Substitutions in a minibinder against a metal-binding protein

The target is a metal-binding protein from Lactobacillaceae.

Target sequence: MKWSFENLQGYKDKPYEESAVLDLKQDLKERYPDEILDATPLNVSISSIANDGDVIIDADIKGSITVPSSRSLVPVEIPLDFHVNEVYVNTNAALNRYDEEVVALLIDESGMIDFDKAVVDNVIVQIPMQVLSPDEKNGKQMPSGNDWNVVSEDDFDHQKENAKKVDPRFASLKNFYSSNNDET

Starting binder: PIEAEKLALMILLKFHRAIDSGSATEAYIDHAYSKLRKLVEKYPDDRLINKYFQELIDRIAAHRS

This is the structural model for those sequences.
């Protein structure tokens, strides 16, 4: 999905609408080789409207990706069904209209919006900080692999001192409870 | 906070894309820096936001060298 910024600026009252099926598996794996193992084709539906010369694109993205489990590195399929809002501008002054929750992109010399790249980036942002397989979430035995990957979530307490490199968020929560009796 | 961490990551990823494509102007670099610095100021103890800010600073330094 690629458009001229100038052409989309013409849609001031009636939005420009487009739907496509994007095969971004190779793009995802090339850009994020450590995070992305696989992806389905993505159903992307956009609505673009111009405001004050800026181009505002709303998109719904559906499909799935496969990422390694945070715990055992087994493949985990994550369903994707999310909405994105992207803002494109053509002047430095317009960048400053969007100080809060919006990250505007300045159009380069090509004058083109490459929305495939926006989809790739928004997909990676959707990956949870901790990804667990269904078996790992339920405390079931891991499918197969090395010994420490077979330990369930419920049994993890007994082996925490052997698993020194835990997800920082998970380790931090555990340490907070312990350090509430903290000390100095 | 999760939403601020997602916003910080998006700023960083868009910045990387702009640098990689050769389309990053100095004004865009200053804008990306300012937005991410504001997030660090608002959430000074957030480990991920600070990590993303440091990665942005390192990428700016590499680009200008």
């Amino acid at each position: 999905m690629k458009w001229s910024f100038e052409n989309l600026q013409g849609y001031k009252d009636k939005p420009y609408e487009e739907s496509a099926v994007l095969d971004l598996k190779q793009d995802l794996k090339e850009r994020y080789p450590d995070e992305i193992l696989d992806a389905t084709p993505l159903n992307v539906s956009i609505s673009s409207i111009a405001n004050d010369g800026d181009v505002i694109i709303d998109a719904d993205i559906k499909g799935s990706i496969t990422v390694p489990s945070s715990r055992s590195l087994v493949p985990v399929e994550i369903p994707l069904d999310f909405h994105v809002n992207e803002v494109y501008v053509n002047t430095n002054a317009a960048l400053n209209r969007y100080d809060e929750e919006v990250v505007a992109l300045l159009i380069d010399e090509s004058g083109m919006i490459d929305f495939d790249k926006a989809v790739v980036d928004n997909v990676i942002v959707q990956i949870p900080m901790q990804v667990l397989s269904p078996d790992e979430k339920n405390g079931k035995q891991m499918p197969s692999g090395n010994d420490w990957n077979v330990v369930s979530e419920d049994d993890f307490d007994h082996q925490k001192e052997n698993a020194k490199k835990v997800d920082p968020r998970f380790a931090s929560l555990k340490n907070f409870y312990s350090s509430n009796n903290d000390e100095t | 906070p999760i939403e601020a961490e997602k916003l910080a990551l998006m700023i960083l990823l868009k910045f990387h894309r702009a640098i990689d494509s050769g389309s990053a102007t100095e004004a865009y670099i200053d804008h990306a820096y300012s937005k991410l610095r504001k997030l660090v100021e608002k959430y000074p103890d957030d480990r991920l936001i600070n990590k993303y800010f440091q990665e942005l600073i390192d990428r700016i330094a590499a680009h200008r060298s």

None of these binders has been made or tested, and all structures and binding effects are predictions.

1. What does L13->W + L48->I do to the starting binder? The variant ranks far lower, so the start remains the template, the best design so far and the basis for the next round. Binder L13 originally rests against target Y32 and D121, and L48 against target M129. The variant cannot be placed reliably. Tryptophan may be too bulky, but neither substitution is tried alone.

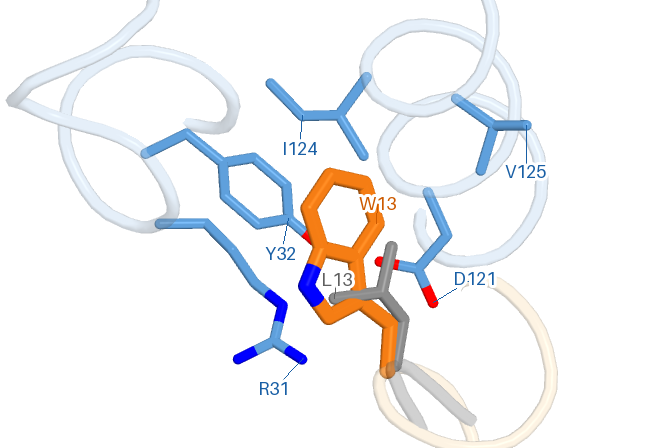
L13->W near target Y32 and D121, with the old side chain gray, the new one orange and target residues blue. Dashes in these pictures mark polar contacts in a single prediction; the text goes by what most predictions agree on, which may be fewer bonds.

2. How does R64->L fare? Predicted binding is about the same, and the template stays. On binder helix 3, leucine reaches target F176 where arginine has no steady partner. The binder shifts, adding contacts with target I124 and A118 to no evident benefit.

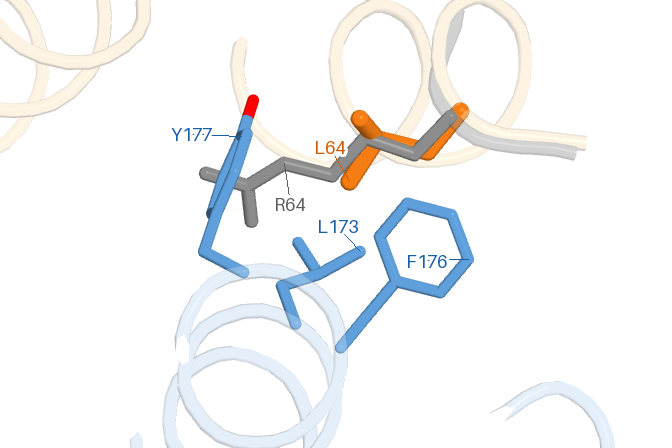
R64->L near target L173, F176 and Y177.

3. Does L48->E change the ranking? Hardly, so leucine stays. Either side chain on helix 3 lies against target M129, although the binder moves, which suggests that this contact does not require a hydrophobic residue.

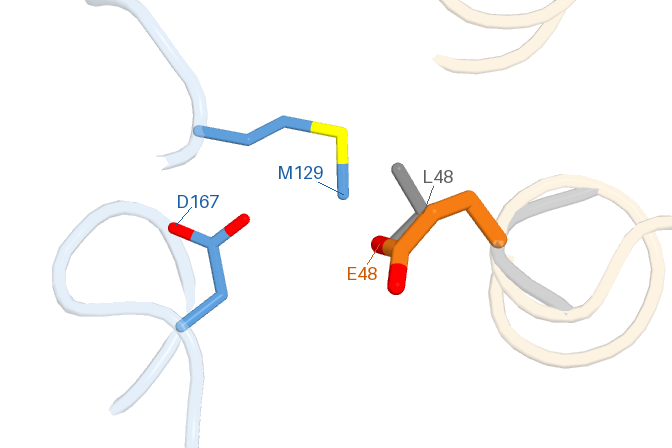
L48->E beside target M129 and D167.

4. What follows from R17->M? The variant is predicted to bind far more weakly and is dropped. On binder helix 1, R17 forms a salt bridge with target D121 and a hydrogen bond to the backbone of target K117. Methionine can supply neither, which may explain why no dependable binding position emerges.

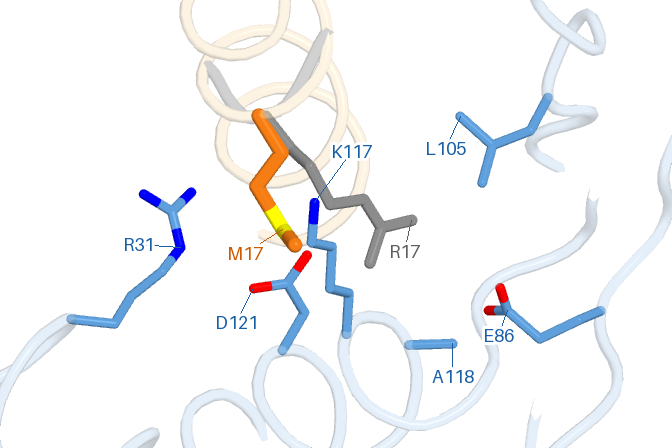
R17->M among target E86, K117 and D121.

5. Where does K6->R rank? It comes out about level with the template and is not kept. Lysine and arginine, both long and positively charged, each lean on target V125 from helix 1.

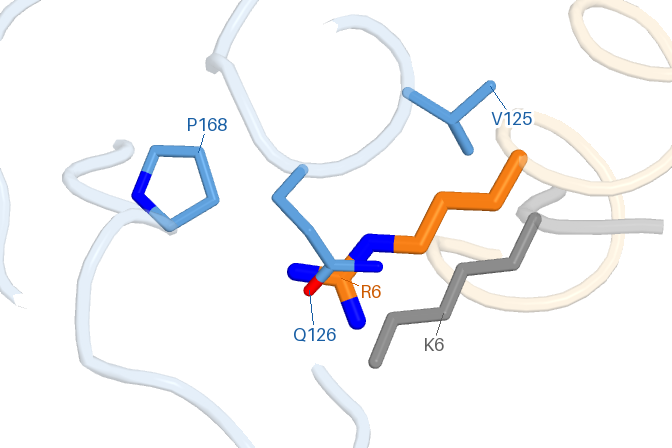
K6->R near target V125 and Q126.

6. What about L9->S + K38->R? The pair ranks far lower and is set aside. Binder L9 on helix 1 covers target V125, while K38 on helix 2 has no lasting contact. The variant's placement is uncertain. Small, polar serine would cover valine poorly, though this round cannot separate the substitutions.

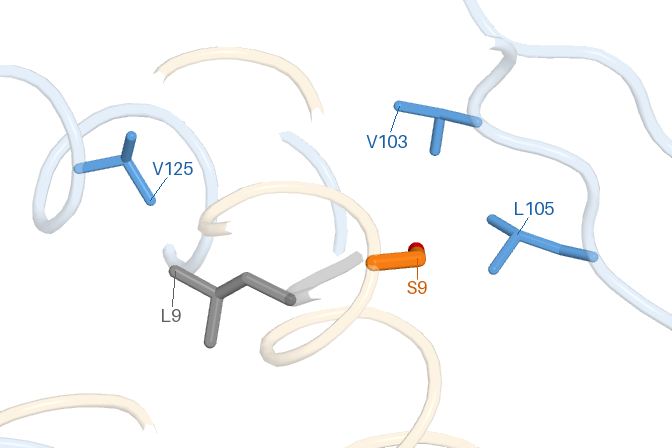
L9->S with target V103, L105 and V125.

7. How does the binder respond to K35->V? Its predicted binding barely changes, and lysine stays. Binder K35 hydrogen-bonds to the backbone of target Y98, D99 and V102. Valine instead nestles against target D99 and V103, and binder H31 reaches target Y98, so new packing may offset the lost bonds.

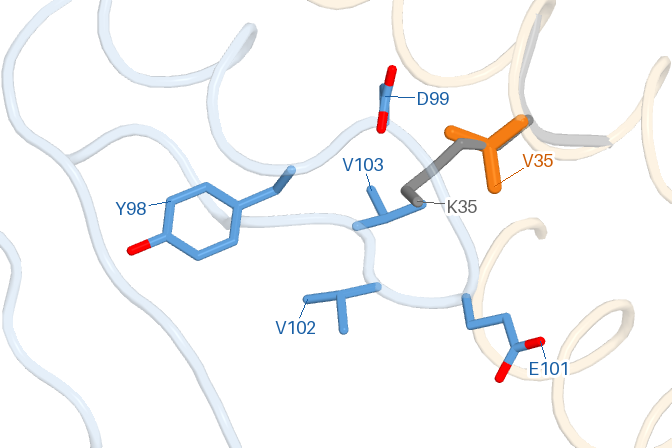
K35->V beside target Y98, D99, V102 and V103.

8. What is the effect of M10->H? The design ranks lower and is dropped. Binder M10 on helix 1 fits against target N122 and V125, whereas the histidine variant has no trustworthy placement. A rigid, polar ring probably suits this patch less than flexible, nonpolar methionine.

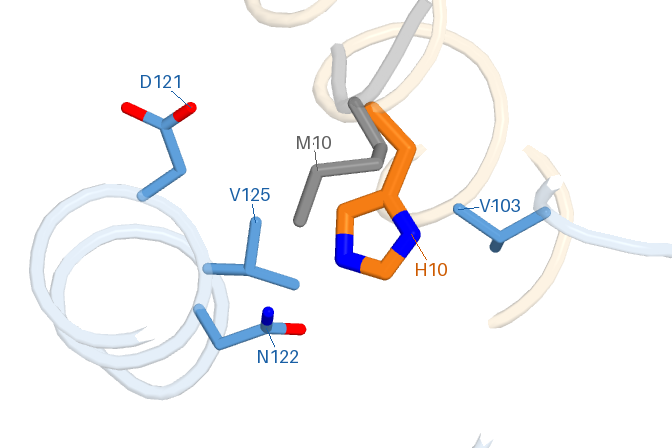
M10->H near target N122 and V125.

9. Does E5->D matter? The rank is essentially unchanged, as is the template. Neither acidic residue steadily touches the target from helix 1, and an added contact between binder R17 and target A118 brings no clear gain.

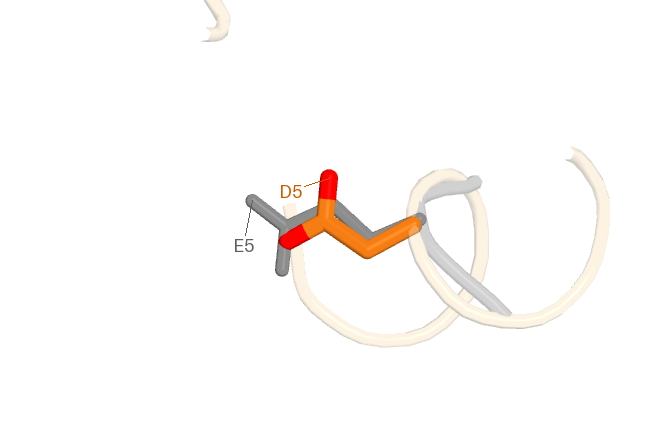
E5->D, with no target residue near enough to draw.

10. How does L9->V compare? It is predicted to bind more weakly, so leucine stays. The variant's position on the target is unclear. Valine is hydrophobic but shorter, suggesting that binder position 9 needs enough reach to meet target V125.

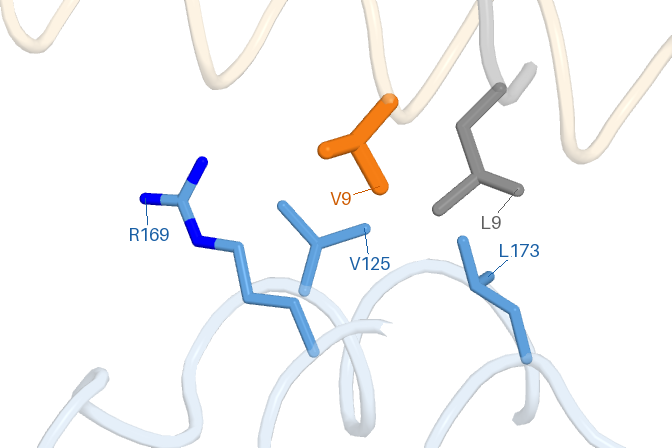
L9->V with target V125, R169 and L173.

11. What comes of S23->A + R64->L? The pair ranks higher and becomes the template. The binder shifts, with its loop residue 23 still against target D108 and L64 lacking a steady partner. R64->L alone changes little in round 2, which points to alanine or the combination, but the contacts offer no clear reason.

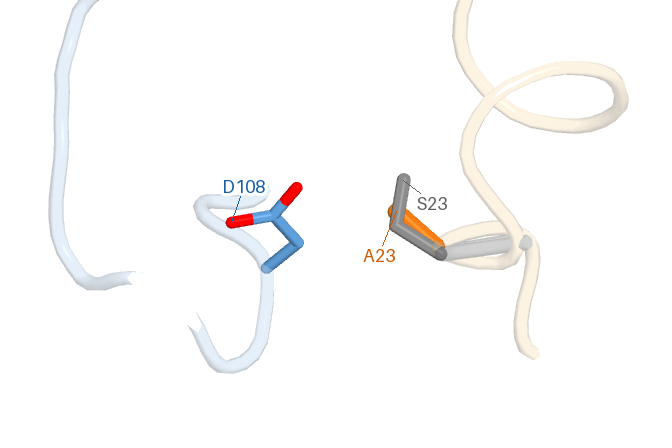
S23->A beside target D108.

12. And H16->Q? This variant is predicted to bind more tightly and is carried forward. Histidine and glutamine alike only graze target R31 from helix 1. As the binder moves, its S21 meets target D108 and its Y28 leaves target L105, so the benefit may be indirect.

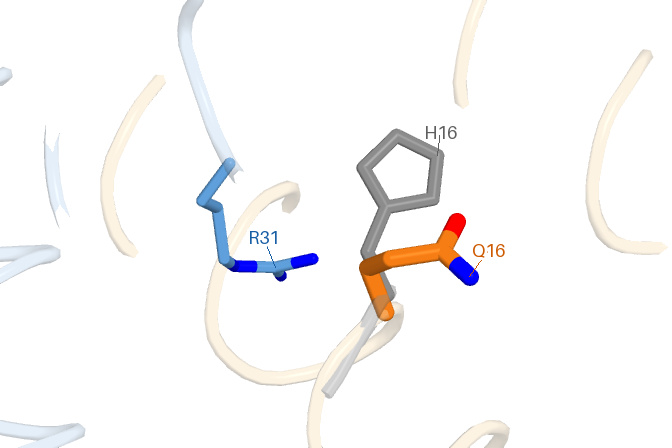
H16->Q beside target R31.

13. What happens with R47->W? It ranks about the same and is not adopted. Binder R47 on helix 3 brushes target M129 and D157. After a shift, tryptophan merely brushes M129, so its large ring apparently finds little to cover.

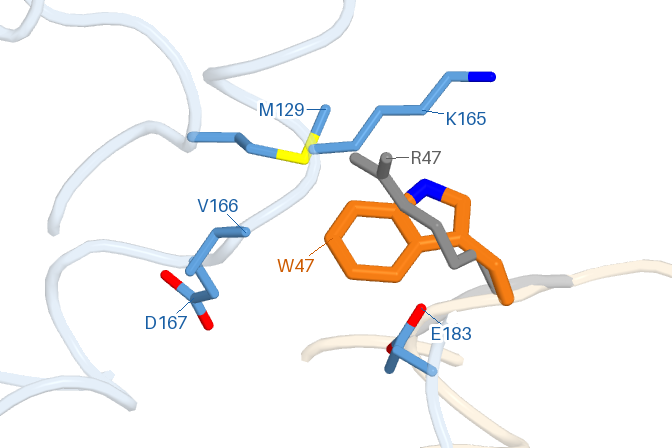
R47->W near target M129 and D167.

14. Where does K14->M + R17->E land? It ranks far lower, and the template stands. Binder M14 still touches target V103 and L105, but loses lysine's salt bridge to target E86 and hydrogen bond to the V103 backbone. Binder R17, now paired with target E86 and D121, gives way to a glutamate that pairs with target R31 as the binder moves. Removing positive charge from an acidic patch is the likely cost, though each substitution's share is unknown.

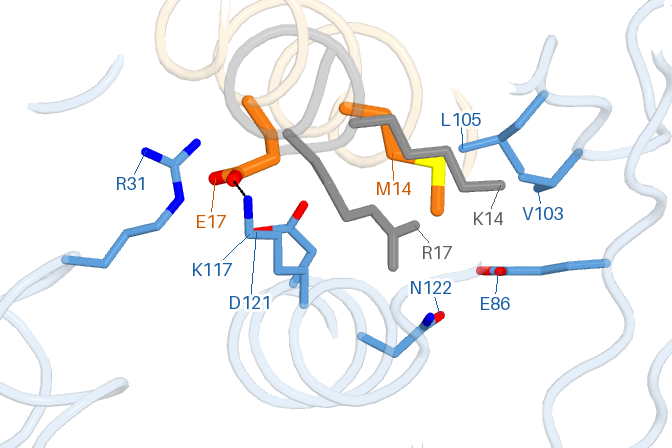
K14->M + R17->E among target R31, E86, V103 and D121.

15. How does H31->Y turn out? It is predicted to bind far more tightly and becomes the template. On binder helix 2, tyrosine keeps histidine's contact with target L95, and also packs against target A104 and hydrogen-bonds to its backbone. The longer, hydroxyl-tipped side chain seems to outweigh the hydrogen bonds to target N92, Y98 and D99 that are lost as the binder shifts.

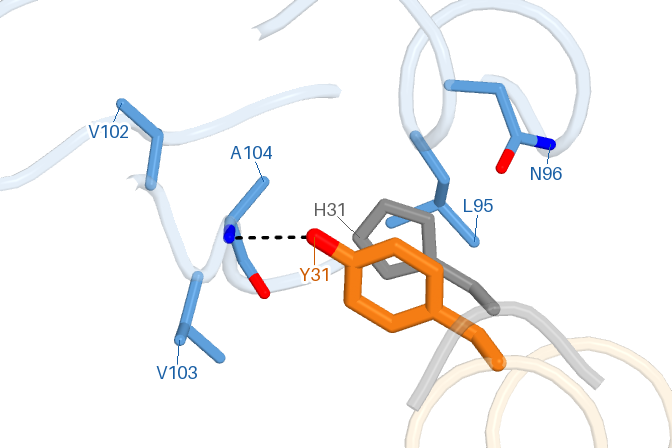
H31->Y near target L95 and A104.

16. What does Y28->L do? The variant ranks far lower, so tyrosine stays. Binder Y28 on helix 2 touches target L95, L105 and L106 and hydrogen-bonds to the backbone of target A104. In the shifted complex, leucine retains only L95, suggesting that the broad ring and its hydroxyl matter.

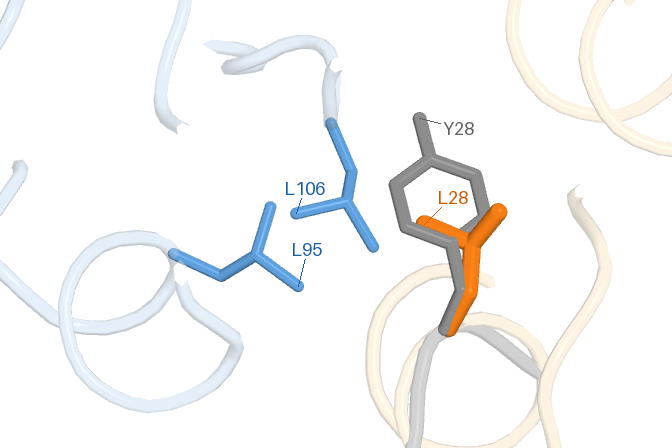
Y28->L near target L95 and L106.

17. How does P44->A perform? It is predicted to bind far more weakly and is dropped. Neither residue steadily touches the target from this binder loop, so direct contacts do not explain the result. The binder moves, its K35 losing target V103 and its L48 losing target M129. Proline may hold the loop in a shape that positions the helices.

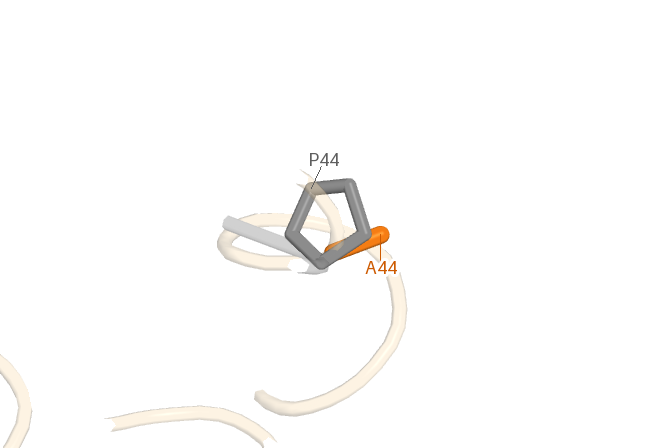
P44->A, with no target residue close enough to show.

18. What results from L9->V + R17->L? The pair ranks far lower and is not kept. The binder shifts, and its residue 9 leaves target V125 and only skims target R169. Binder L17 lies against target L105 and K117 but cannot form arginine's salt bridges to target E86 and D121. Rounds 4 and 10 suggest that both substitutions contribute.

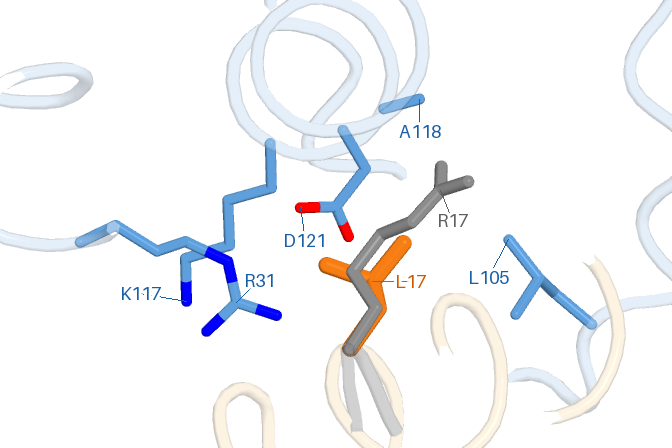
R17->L among target L105, K117 and D121.

The best design carries H16->Q + S23->A + H31->Y + R64->L and ranks far higher than the start, with a confidently predicted interface.

Its sequence: PIEAEKLALMILLKFQRAIDSGAATEAYIDYAYSKLRKLVEKYPDDRLINKYFQELIDRIAAHLS

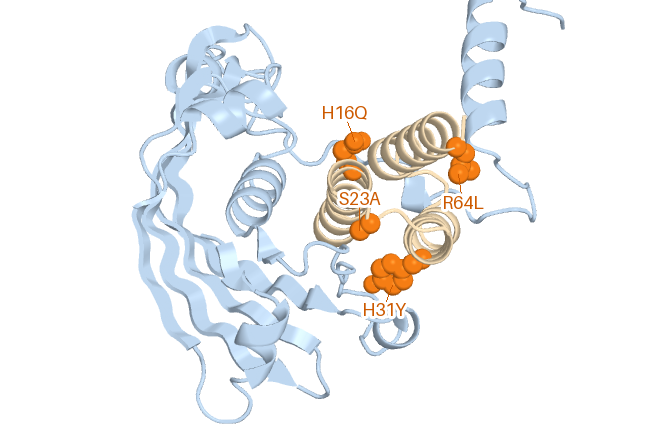
The final complex, with the target pale blue, the binder pale orange and side chains that differ from the start as orange spheres.

What does this target want from a binder? On helix 1, the predictions favor positive side chains at 14 and 17, facing target E86 and D121, and long nonpolar ones at 9 and 10, against target V125. On helix 2, they favor tyrosines at 28 and 31, which cover target L95 and hydrogen-bond to the backbone of target A104. Binder Q16 and P44 are also preferred, perhaps indirectly, as is A23 together with L64. Binder positions 5, 6, 35, 47 and 48 each tolerate the single substitution tried. The predictions argue against removing the positive charge at 17, shortening L9, placing histidine at 10, trading Y28 for leucine or replacing the loop proline with alanine.